The target is a DUF2190 family protein.

Target sequence: MATVYSTAYNSIYQAVPSSLARANEIGGRVRVAYGVYEASSLASGDVINMFRLPQGARIIEGSLSHDALGSSTTLAVGHAAYTNSGGTAVGADGTHFKAAAASTSATGSVAVANTLALGKFELVDLDQEVKDNGFDVTVSMGGAAGTGTIALVMYYVVD

Starting binder sequence: DDEERRARIIEEIREAIREAQQQFQQNKGNKNSDDGDGADIAQFIQAAARILQRYGIEVDIVQSS

Structure prediction before any mutation:
Amino acid sequence: MATVYSTAYNSIYQAVPSSLARANEIGGRVRVAYGVYEASSLASGDVINMFRLPQGARIIEGSLSHDALGSSTTLAVGHAAYTNSGGTAVGADGTHFKAAAASTSATGSVAVANTLALGKFELVDLDQEVKDNGFDVTVSMGGAAGTGTIALVMYYVVD
Amino acid sequence: DDEERRARIIEEIREAIREAQQQFQQNKGNKNSDDGDGADIAQFIQAAARILQRYGIEVDIVQSS
């Protein structure tokens, strides 16, 4: 009879040092931001602000979920305009995290990867002195008016 | 060397998230799931948190407005 251990047991009693120390090395814990929007004839071209990420957030991964929103509809994931810490205006980019893709069928989960190379993480870098400055994550409606539930999840760490 | 270790740990977290996403996607792929993606997303977040915790990764859920 082989003895097997849960991940939690291994983290406390028999963990390889790297697995127990992982959260501490990247700022403690993985955080999850999420937003849900109930669209009712949301017009093509409309933008949903799903949630705001804090200064210093490092984005790891994300997931977009939605109902079948209607024929010809598309959704894209990006960010609203903001000012970076160097004082440079960064324009809105509605496709930054995901290019427009068909939303005519329901999905359970679709990965929203950042655009950086593997092993690099998108860093939220905001000018703290600019009024009303923030990193708003957006979902953009396209193609036609859409009706149904839209949900977005992002995983990140904060130093 | 510390940067390489940090990168490997982050990649392992990403893979755990992808595994959680795949398990949730299999349930939706049966086409017999209930309506209401809002309830599905809460269940997905809880399932993903449990999978990450099995790998020794703690998860804080931050509610947004």
């Amino acid at each position: 009879m082989a003895t097997v251990y849960s991940t939690a047991y291994n983290s406390i009693y028999q963990a390889v040092p790297s697995s127990l120390a992982r959260a501490n090395e990247i700022g403690g814990r993985v955080r999850v931001a999420y937003g849900v929007y109930e669209a009712s004839s949301l017009a093509s071209g409309d933008v949903i602000n799903m949630f705001r990420l804090p200064q210093g957030a490092r984005i790891i991964e994300g997931s977009l979920s939605h109902d079948a929103l209607g024929s010809s509809t598309t959704l894209a994931v990006g960010h609203a305009a903001y000012t970076n810490s160097g004082g440079t205006a960064v324009g809105a980019d509605g496709t930054h995290f995901k290019a427009a893709a068909a939303s005519t069928s329901a999905t359970g989960s679709v990965a929203v990867a950042n655009t950086l190379a593997l092993g690099k993480f998108e860093l939220v870098d905001l000018d703290q002195e600019v009024k009303d400055n923030g990193f708003d994550v957006t979902v953009s409606m396209g193609g036609a008016a859409g009706t149904g539930t839209i949900a977005l999840v992002m995983y990140y760490v904060v130093d | 060397d510390d940067e390489e270790r940090r990168a490997r740990i982050i990649e392992e977290i990403r893979e755990a998230i992808r595994e959680a996403q795949q398990q949730f996607q299999q349930n939706k792929g049966n086409k017999n799931s209930d309506d209401g993606d809002g309830a599905d997303i809460a269940q997905f977040i809880q399932a993903a948190a449990r999978i990450l915790q099995r790998y020794g990764i703690e998860v804080d859920i931050v509610q947004s407005s």

All structures here are computer-generated, and every effect on binding is predicted from their interfaces rather than measured.

## Variant 1

The binder mutations Q53→N, D60→M and I61→N leave predicted binding about level. In the parent sequence, Q53 has no stable contact, D60 forms a salt bridge with target R29 and backbone hydrogen bonds with target V30 and V32, and I61 rests against target Y34. The variant cannot be placed reliably, so the tie is weak evidence of tolerance. The starting sequence remains the parent.

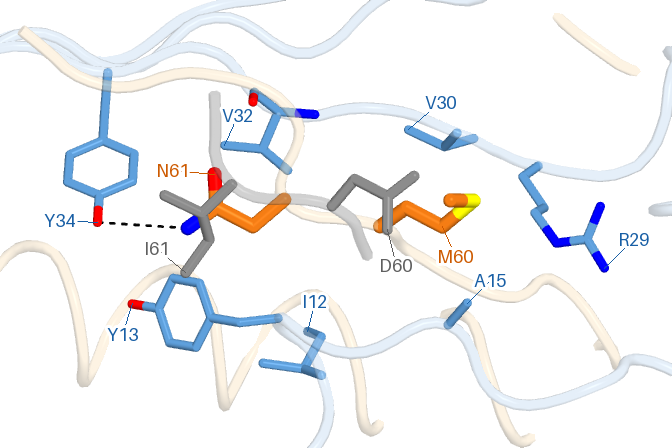
D60→M and I61→N near target R29, V30, V32 and Y34, with old side chains gray, new ones orange and target residues blue. Dashes in these pictures mark polar contacts in a single prediction; the discussion ignores those that don't recur across predictions.

## Variant 2

F44→I with I57→T gives a predicted loss and is dropped. Binder F44 only grazes target S63, S109 and Y155, while binder I57 lies against target V30. Threonine may suit that nonpolar contact less well, but the variant's placement is too uncertain to tell.

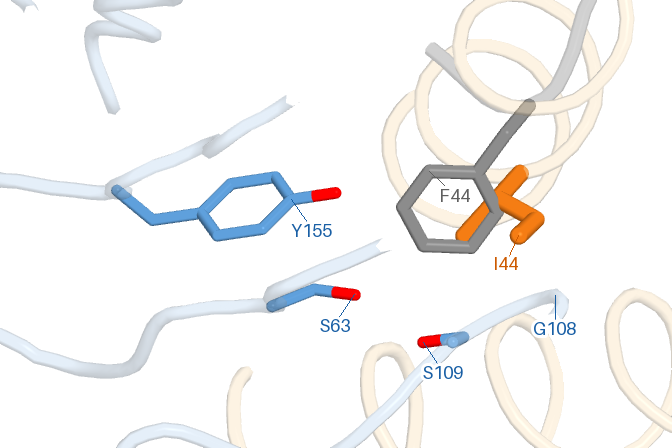
F44→I near target S63, S109 and Y155, with the variant overlaid on the earlier design's pose.

## Variant 3

D37→E, I41→L and F44→M make no appreciable predicted difference and are not kept. All lie in the binder's second helix. E37 gives up aspartate's hydrogen bonds to the backbone of target H66 and D67 and touches target T149, but still holds a negative charge near D67. L41 exchanges target A151 for Y34, and M44 settles against target S63 as the binder shifts.

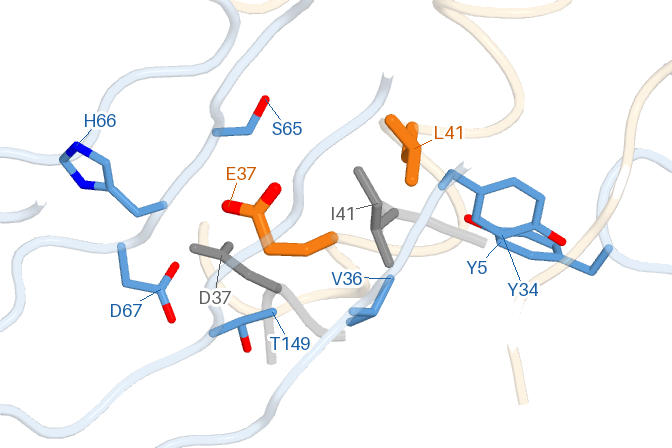
D37→E and I41→L near target Y34, H66, D67 and T149.

## Variant 4

I10→L and V62→I produce a predicted gain, and this variant becomes the parent sequence. In the first helix, I10 touches only target F121, whereas L10 also reaches target I60 and V157, suggesting a better fit to this hydrophobic patch. Binder I62 keeps valine's contact with target R31 and its backbone bond to target V32. Nearby, binder S64 gains a backbone bond to target Y34.

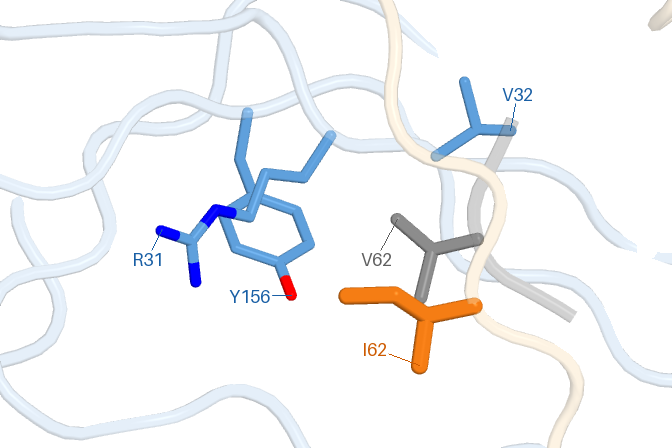
V62→I near target R31, V32 and Y156.

## Variant 5

With I9→L and Q63→N, the prediction is essentially unchanged, and the parent sequence stays. Binder L9 keeps target I26 but leaves target E25. The shorter N63 loses glutamine's hydrogen bond to target Y34 and only brushes the ring. These contacts appear to matter little here.

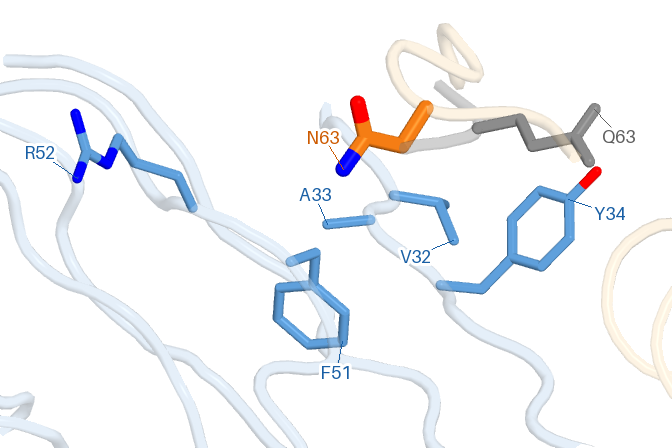
Q63→N near target A33, Y34 and F51.

## Variant 6

I13→M plus Y55→H yields neither a predicted gain nor a loss, and is set aside. In a shifted arrangement, binder M13 keeps target V30 and I60 and adds V157, while binder H55 loses tyrosine's contact with target A8. The two changes could offset each other, or both could be minor.

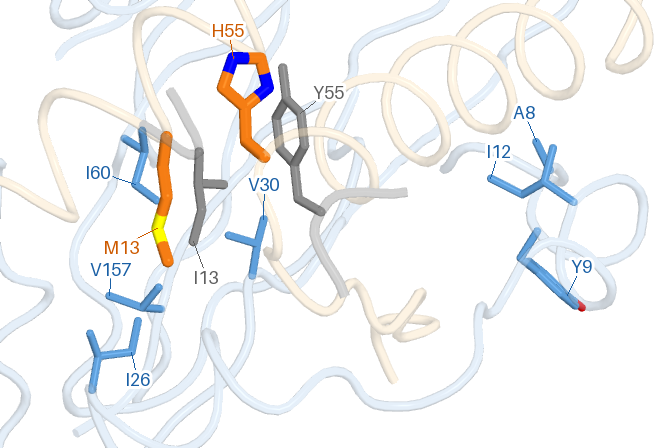
I13→M and Y55→H near target A8, V30, I60 and V157.

## Variant 7

D37→P and D60→E bring a predicted gain, and both are carried forward. In the parent sequence, binder D37 only skims target D67 and T149; P37 sits against target S65, H66, D67 and T149. Proline removes a negative charge near D67 and offers a compact ring, either of which may help. On the binder's strand, E60 preserves the salt bridge to target R29 and the backbone pairing. The binder also repositions, and its D40 gains a hydrogen bond to target S65.

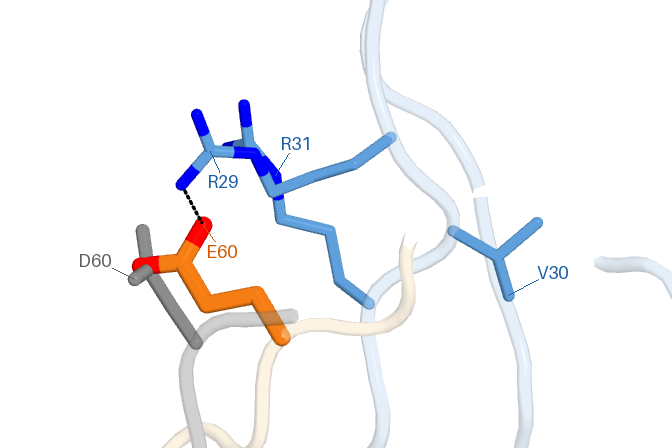
D60→E near target R29, V30 and R31.

## Variant 8

A predicted loss follows I17→M, A42→E and R50→L, so none is kept. Binder M17 retains target Y155 but loses isoleucine's contact with target E61. E42 brings a charge into glancing contact with target Y9 and Y34, and position 50 stays off the interface. The binder moves and its D40 lets go of target S65, so the cost may be distributed.

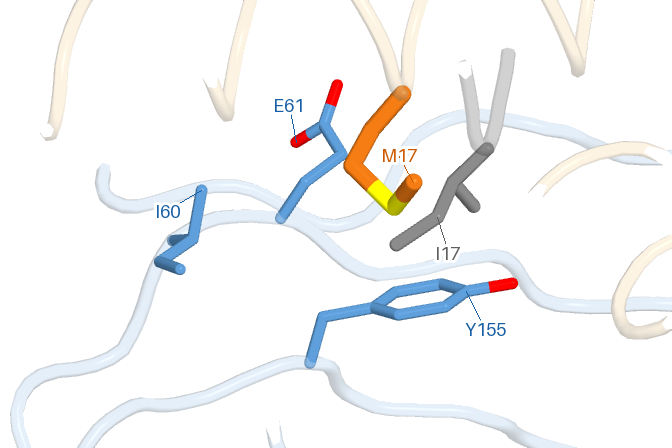
I17→M near target I60, E61 and Y155.

## Variant 9

Combining I13→L, R14→K and I61→V results in a predicted loss, leaving the parent sequence in place. Binder L13 and V61 keep their predecessors' partners. K14, however, loses arginine's hydrogen bonds to the backbone of target I60 and K120. Lysine keeps the charge but lacks the broad hydrogen-bonding guanidinium group, a plausible though unisolated cause.

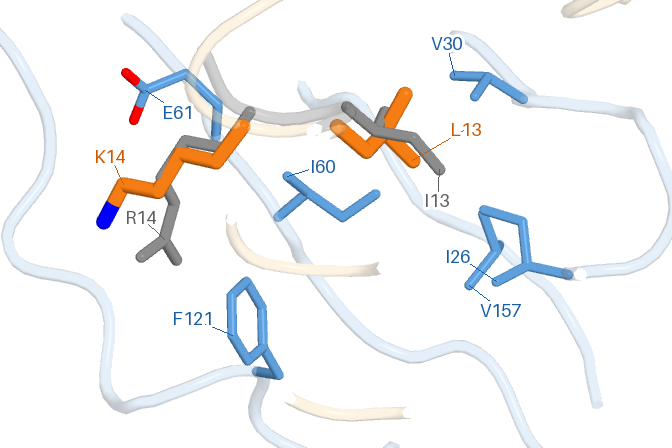
I13→L and R14→K near target I26, V30, I60 and F121, with the old binder overlaid on the new pose.

## Variant 10

D40→S, L52→H and I62→L cause a large predicted loss and are discarded. In the parent sequence, D40 hydrogen-bonds to target S65, L52 covers target V30, and I62 lies along target R31 and V32. A polar histidine may disrupt the V30 contact, and leucine favors an extended backbone less than isoleucine or valine does. No dependable model of this complex emerges, so both ideas are tentative.

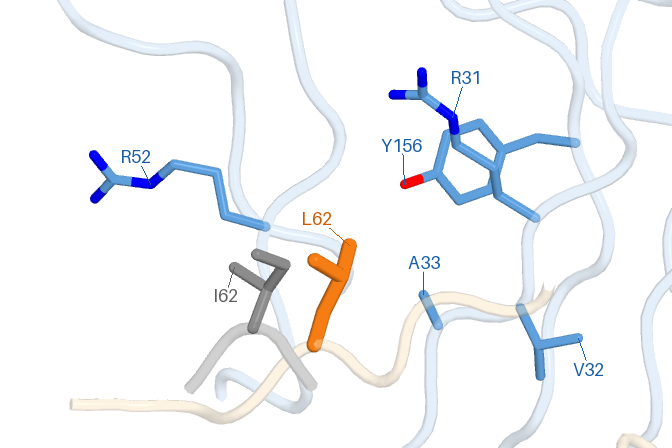
I62→L near target R31, V32 and Y156.

## Variant 11

For Q21→Y with E58→F, the result is a predicted loss, and neither is retained. Binder Y21 adds a hydrogen bond to the backbone of target S109 and a contact with target A111. Binder F58 keeps its backbone bond to target V30 but leaves target R29, whose positive charge probably suits glutamate better. Binder E11 also loses target F121.

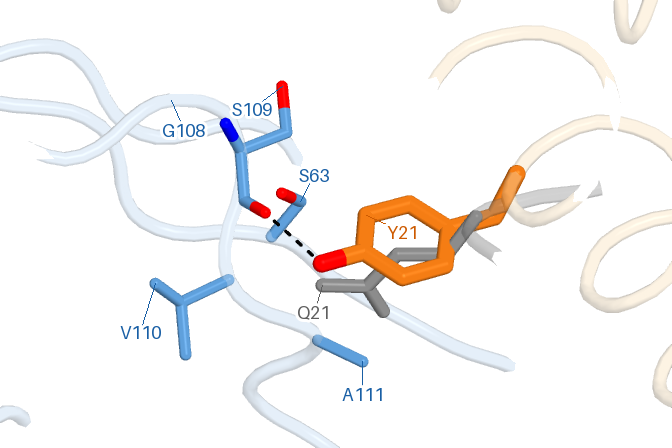
Q21→Y near target G108, S109 and A111.

## Variant 12

R18→Y and R50→N also give a predicted loss and are dropped. Binder R18 forms a salt bridge with target E61, whereas Y18 finds no lasting partner, and neighboring binder R14 loses its bond to the backbone of target I60. Position 50 makes no stable contact in either form, so the missing charge pair is the likelier explanation.

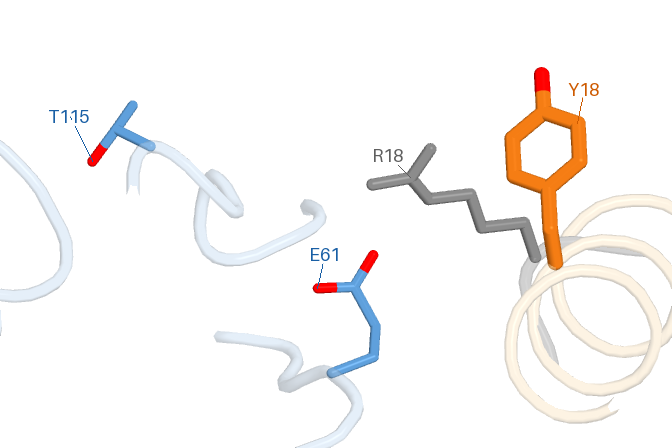
R18→Y near target E61 and T115.

## Variant 13

Q21→R and F44→L deliver a predicted gain and define the new parent sequence. Binder Q21 simply rests against target S109. R21 keeps that contact, forms a salt bridge with target E61, hydrogen-bonds to target S63 and the G62 backbone, and reaches target A111. A long, positive side chain seems well matched to this acidic, polar site, which tyrosine engages only in part. Binder L44 trades target S63, V153 and Y155 for S109 as the binder resettles; its share of the gain is unresolved.

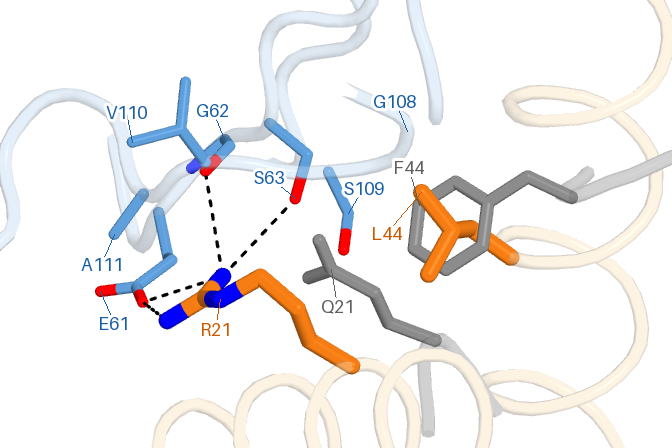
Q21→R and F44→L near target E61, G62, S63 and S109.

## Variant 14

Together, D2→H, E3→D and G38→R give a predicted gain, and all enter the parent sequence. At the start of the first helix, H2 hydrogen-bonds to target E25, which aspartate did not engage and would tend to repel. Position 3 remains off the interface. In the second helix, R38 makes firm contact with target V36, which glycine only grazes. Either new contact could contribute.

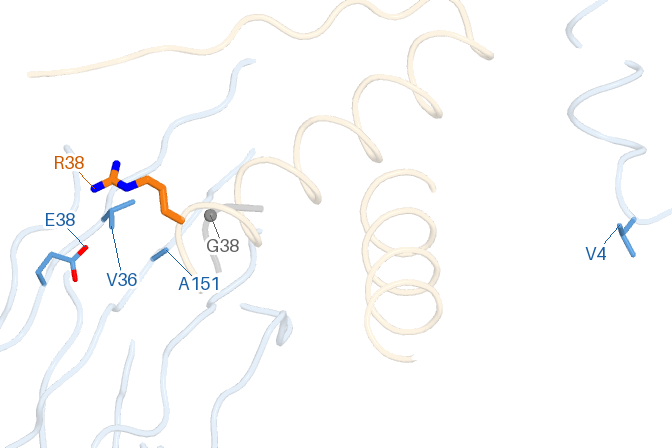
G38→R near target V36, E38 and A151.

## Variant 15

R5→T with P37→K leads to a large predicted loss and is not adopted. Binder T5 still touches target E25 but cannot form arginine's salt bridge. Binder K37 gains a hydrogen bond to the backbone of target T107 but loses target S65, as does binder D40. Lysine makes no salt bridge with target D67, so a compact shape may matter more here than opposite charge, although the loss at position 5 confounds this reading.

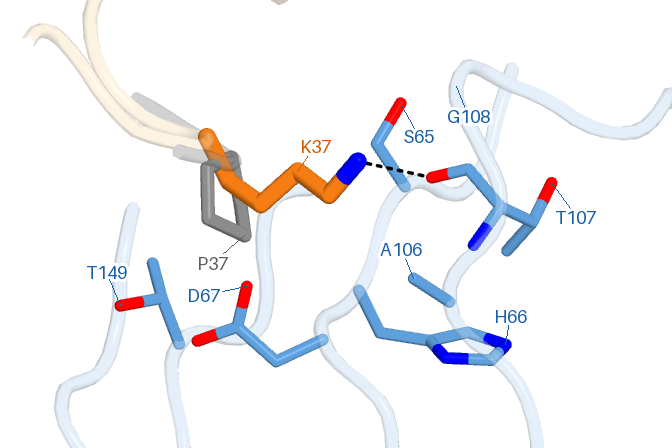
P37→K near target S65, H66, D67 and T107.

## Variant 16

I9→R and I41→M are predicted to be roughly neutral, and the parent sequence stands. Binder R9 abandons isoleucine's contacts with target R22, E25 and I26. Binder M41 keeps target A151 and V153, swapping S65 and L152 for Y34. The salt bridge from binder R5 to target E25 also disappears, which cautions against blaming that bridge alone for the previous loss.

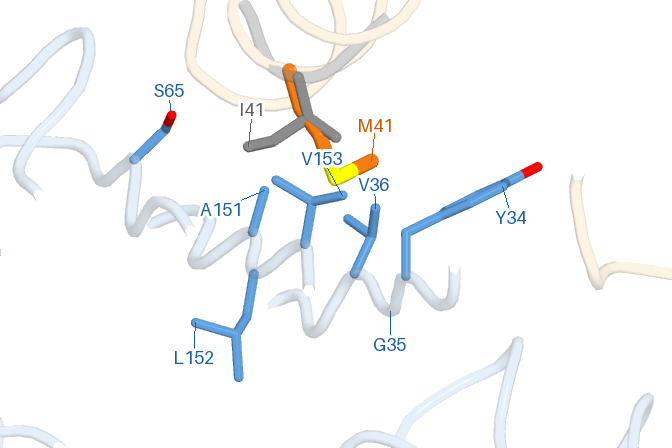
I41→M near target Y34, A151 and V153, with the old binder overlaid on the new pose.

## Variant 17

R54→K and I62→V leave the prediction about where it was and are not kept. Binder position 54 has no stable target contact, and V62 meets target R31 and V32 just as isoleucine does. This reversion suggests that I10→L supplied most of the gain in variant 4, although the surrounding sequence now differs.

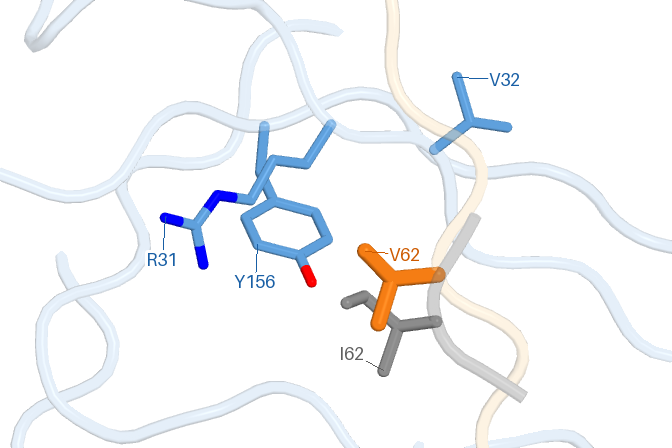
I62→V near target R31, V32 and Y156.

## Final design and target preferences

Variant 14 is the best design, with a large predicted gain over the start and a confidently modelled interface. It carries D2→H, E3→D, I10→L, Q21→R, D37→P, G38→R, F44→L, D60→E and V62→I.

Final binder sequence: DHDERRARILEEIREAIREARQQFQQNKGNKNSDDGPRADIAQLIQAAARILQRYGIEVEIIQSS

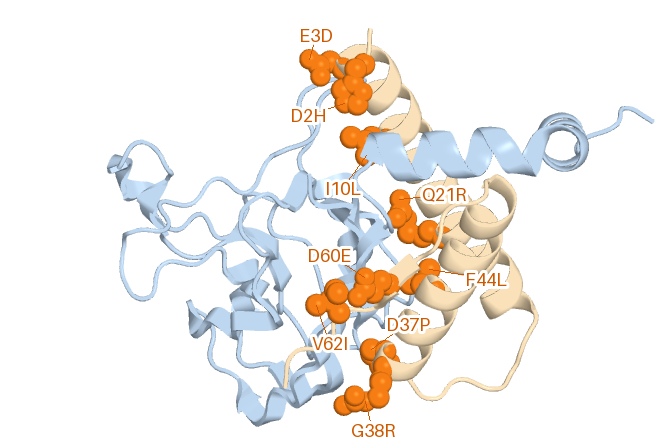
The whole final complex, with the target pale blue, the binder pale orange and side chains that differ from the start as orange spheres.

Along the binder's first helix, the predictions favor hydrophobic L10, I13 and I17 over the patch formed by target I26, V30, I60, F121, Y155 and V157. They also favor arginine at binder positions 14, 18 and 21 around target E61, with the last two forming salt bridges, and binder H2 and R5 beside target E25.

In the second helix, the favored design places a compact proline at 37 against target S65 to D67, D40 near target S65, and R38 against target V36. Binder position 41 accommodates isoleucine, leucine or methionine over target V153. The binder's strand region pairs its backbone with target V30 and V32, with acidic side chains at 58 and 60 facing target R29 and a branched isoleucine or valine at 62.

The predictions disfavor variants that replace binder R14 or R18, put aromatic rings at 21 and 58, or introduce polar residues at 52 or 57 beside target V30. The largest predicted losses come from D40→S with L52→H and I62→L, and from R5→T with P37→K. Because mutations were tested in groups, these preferences are firmer for the combinations than for any single residue.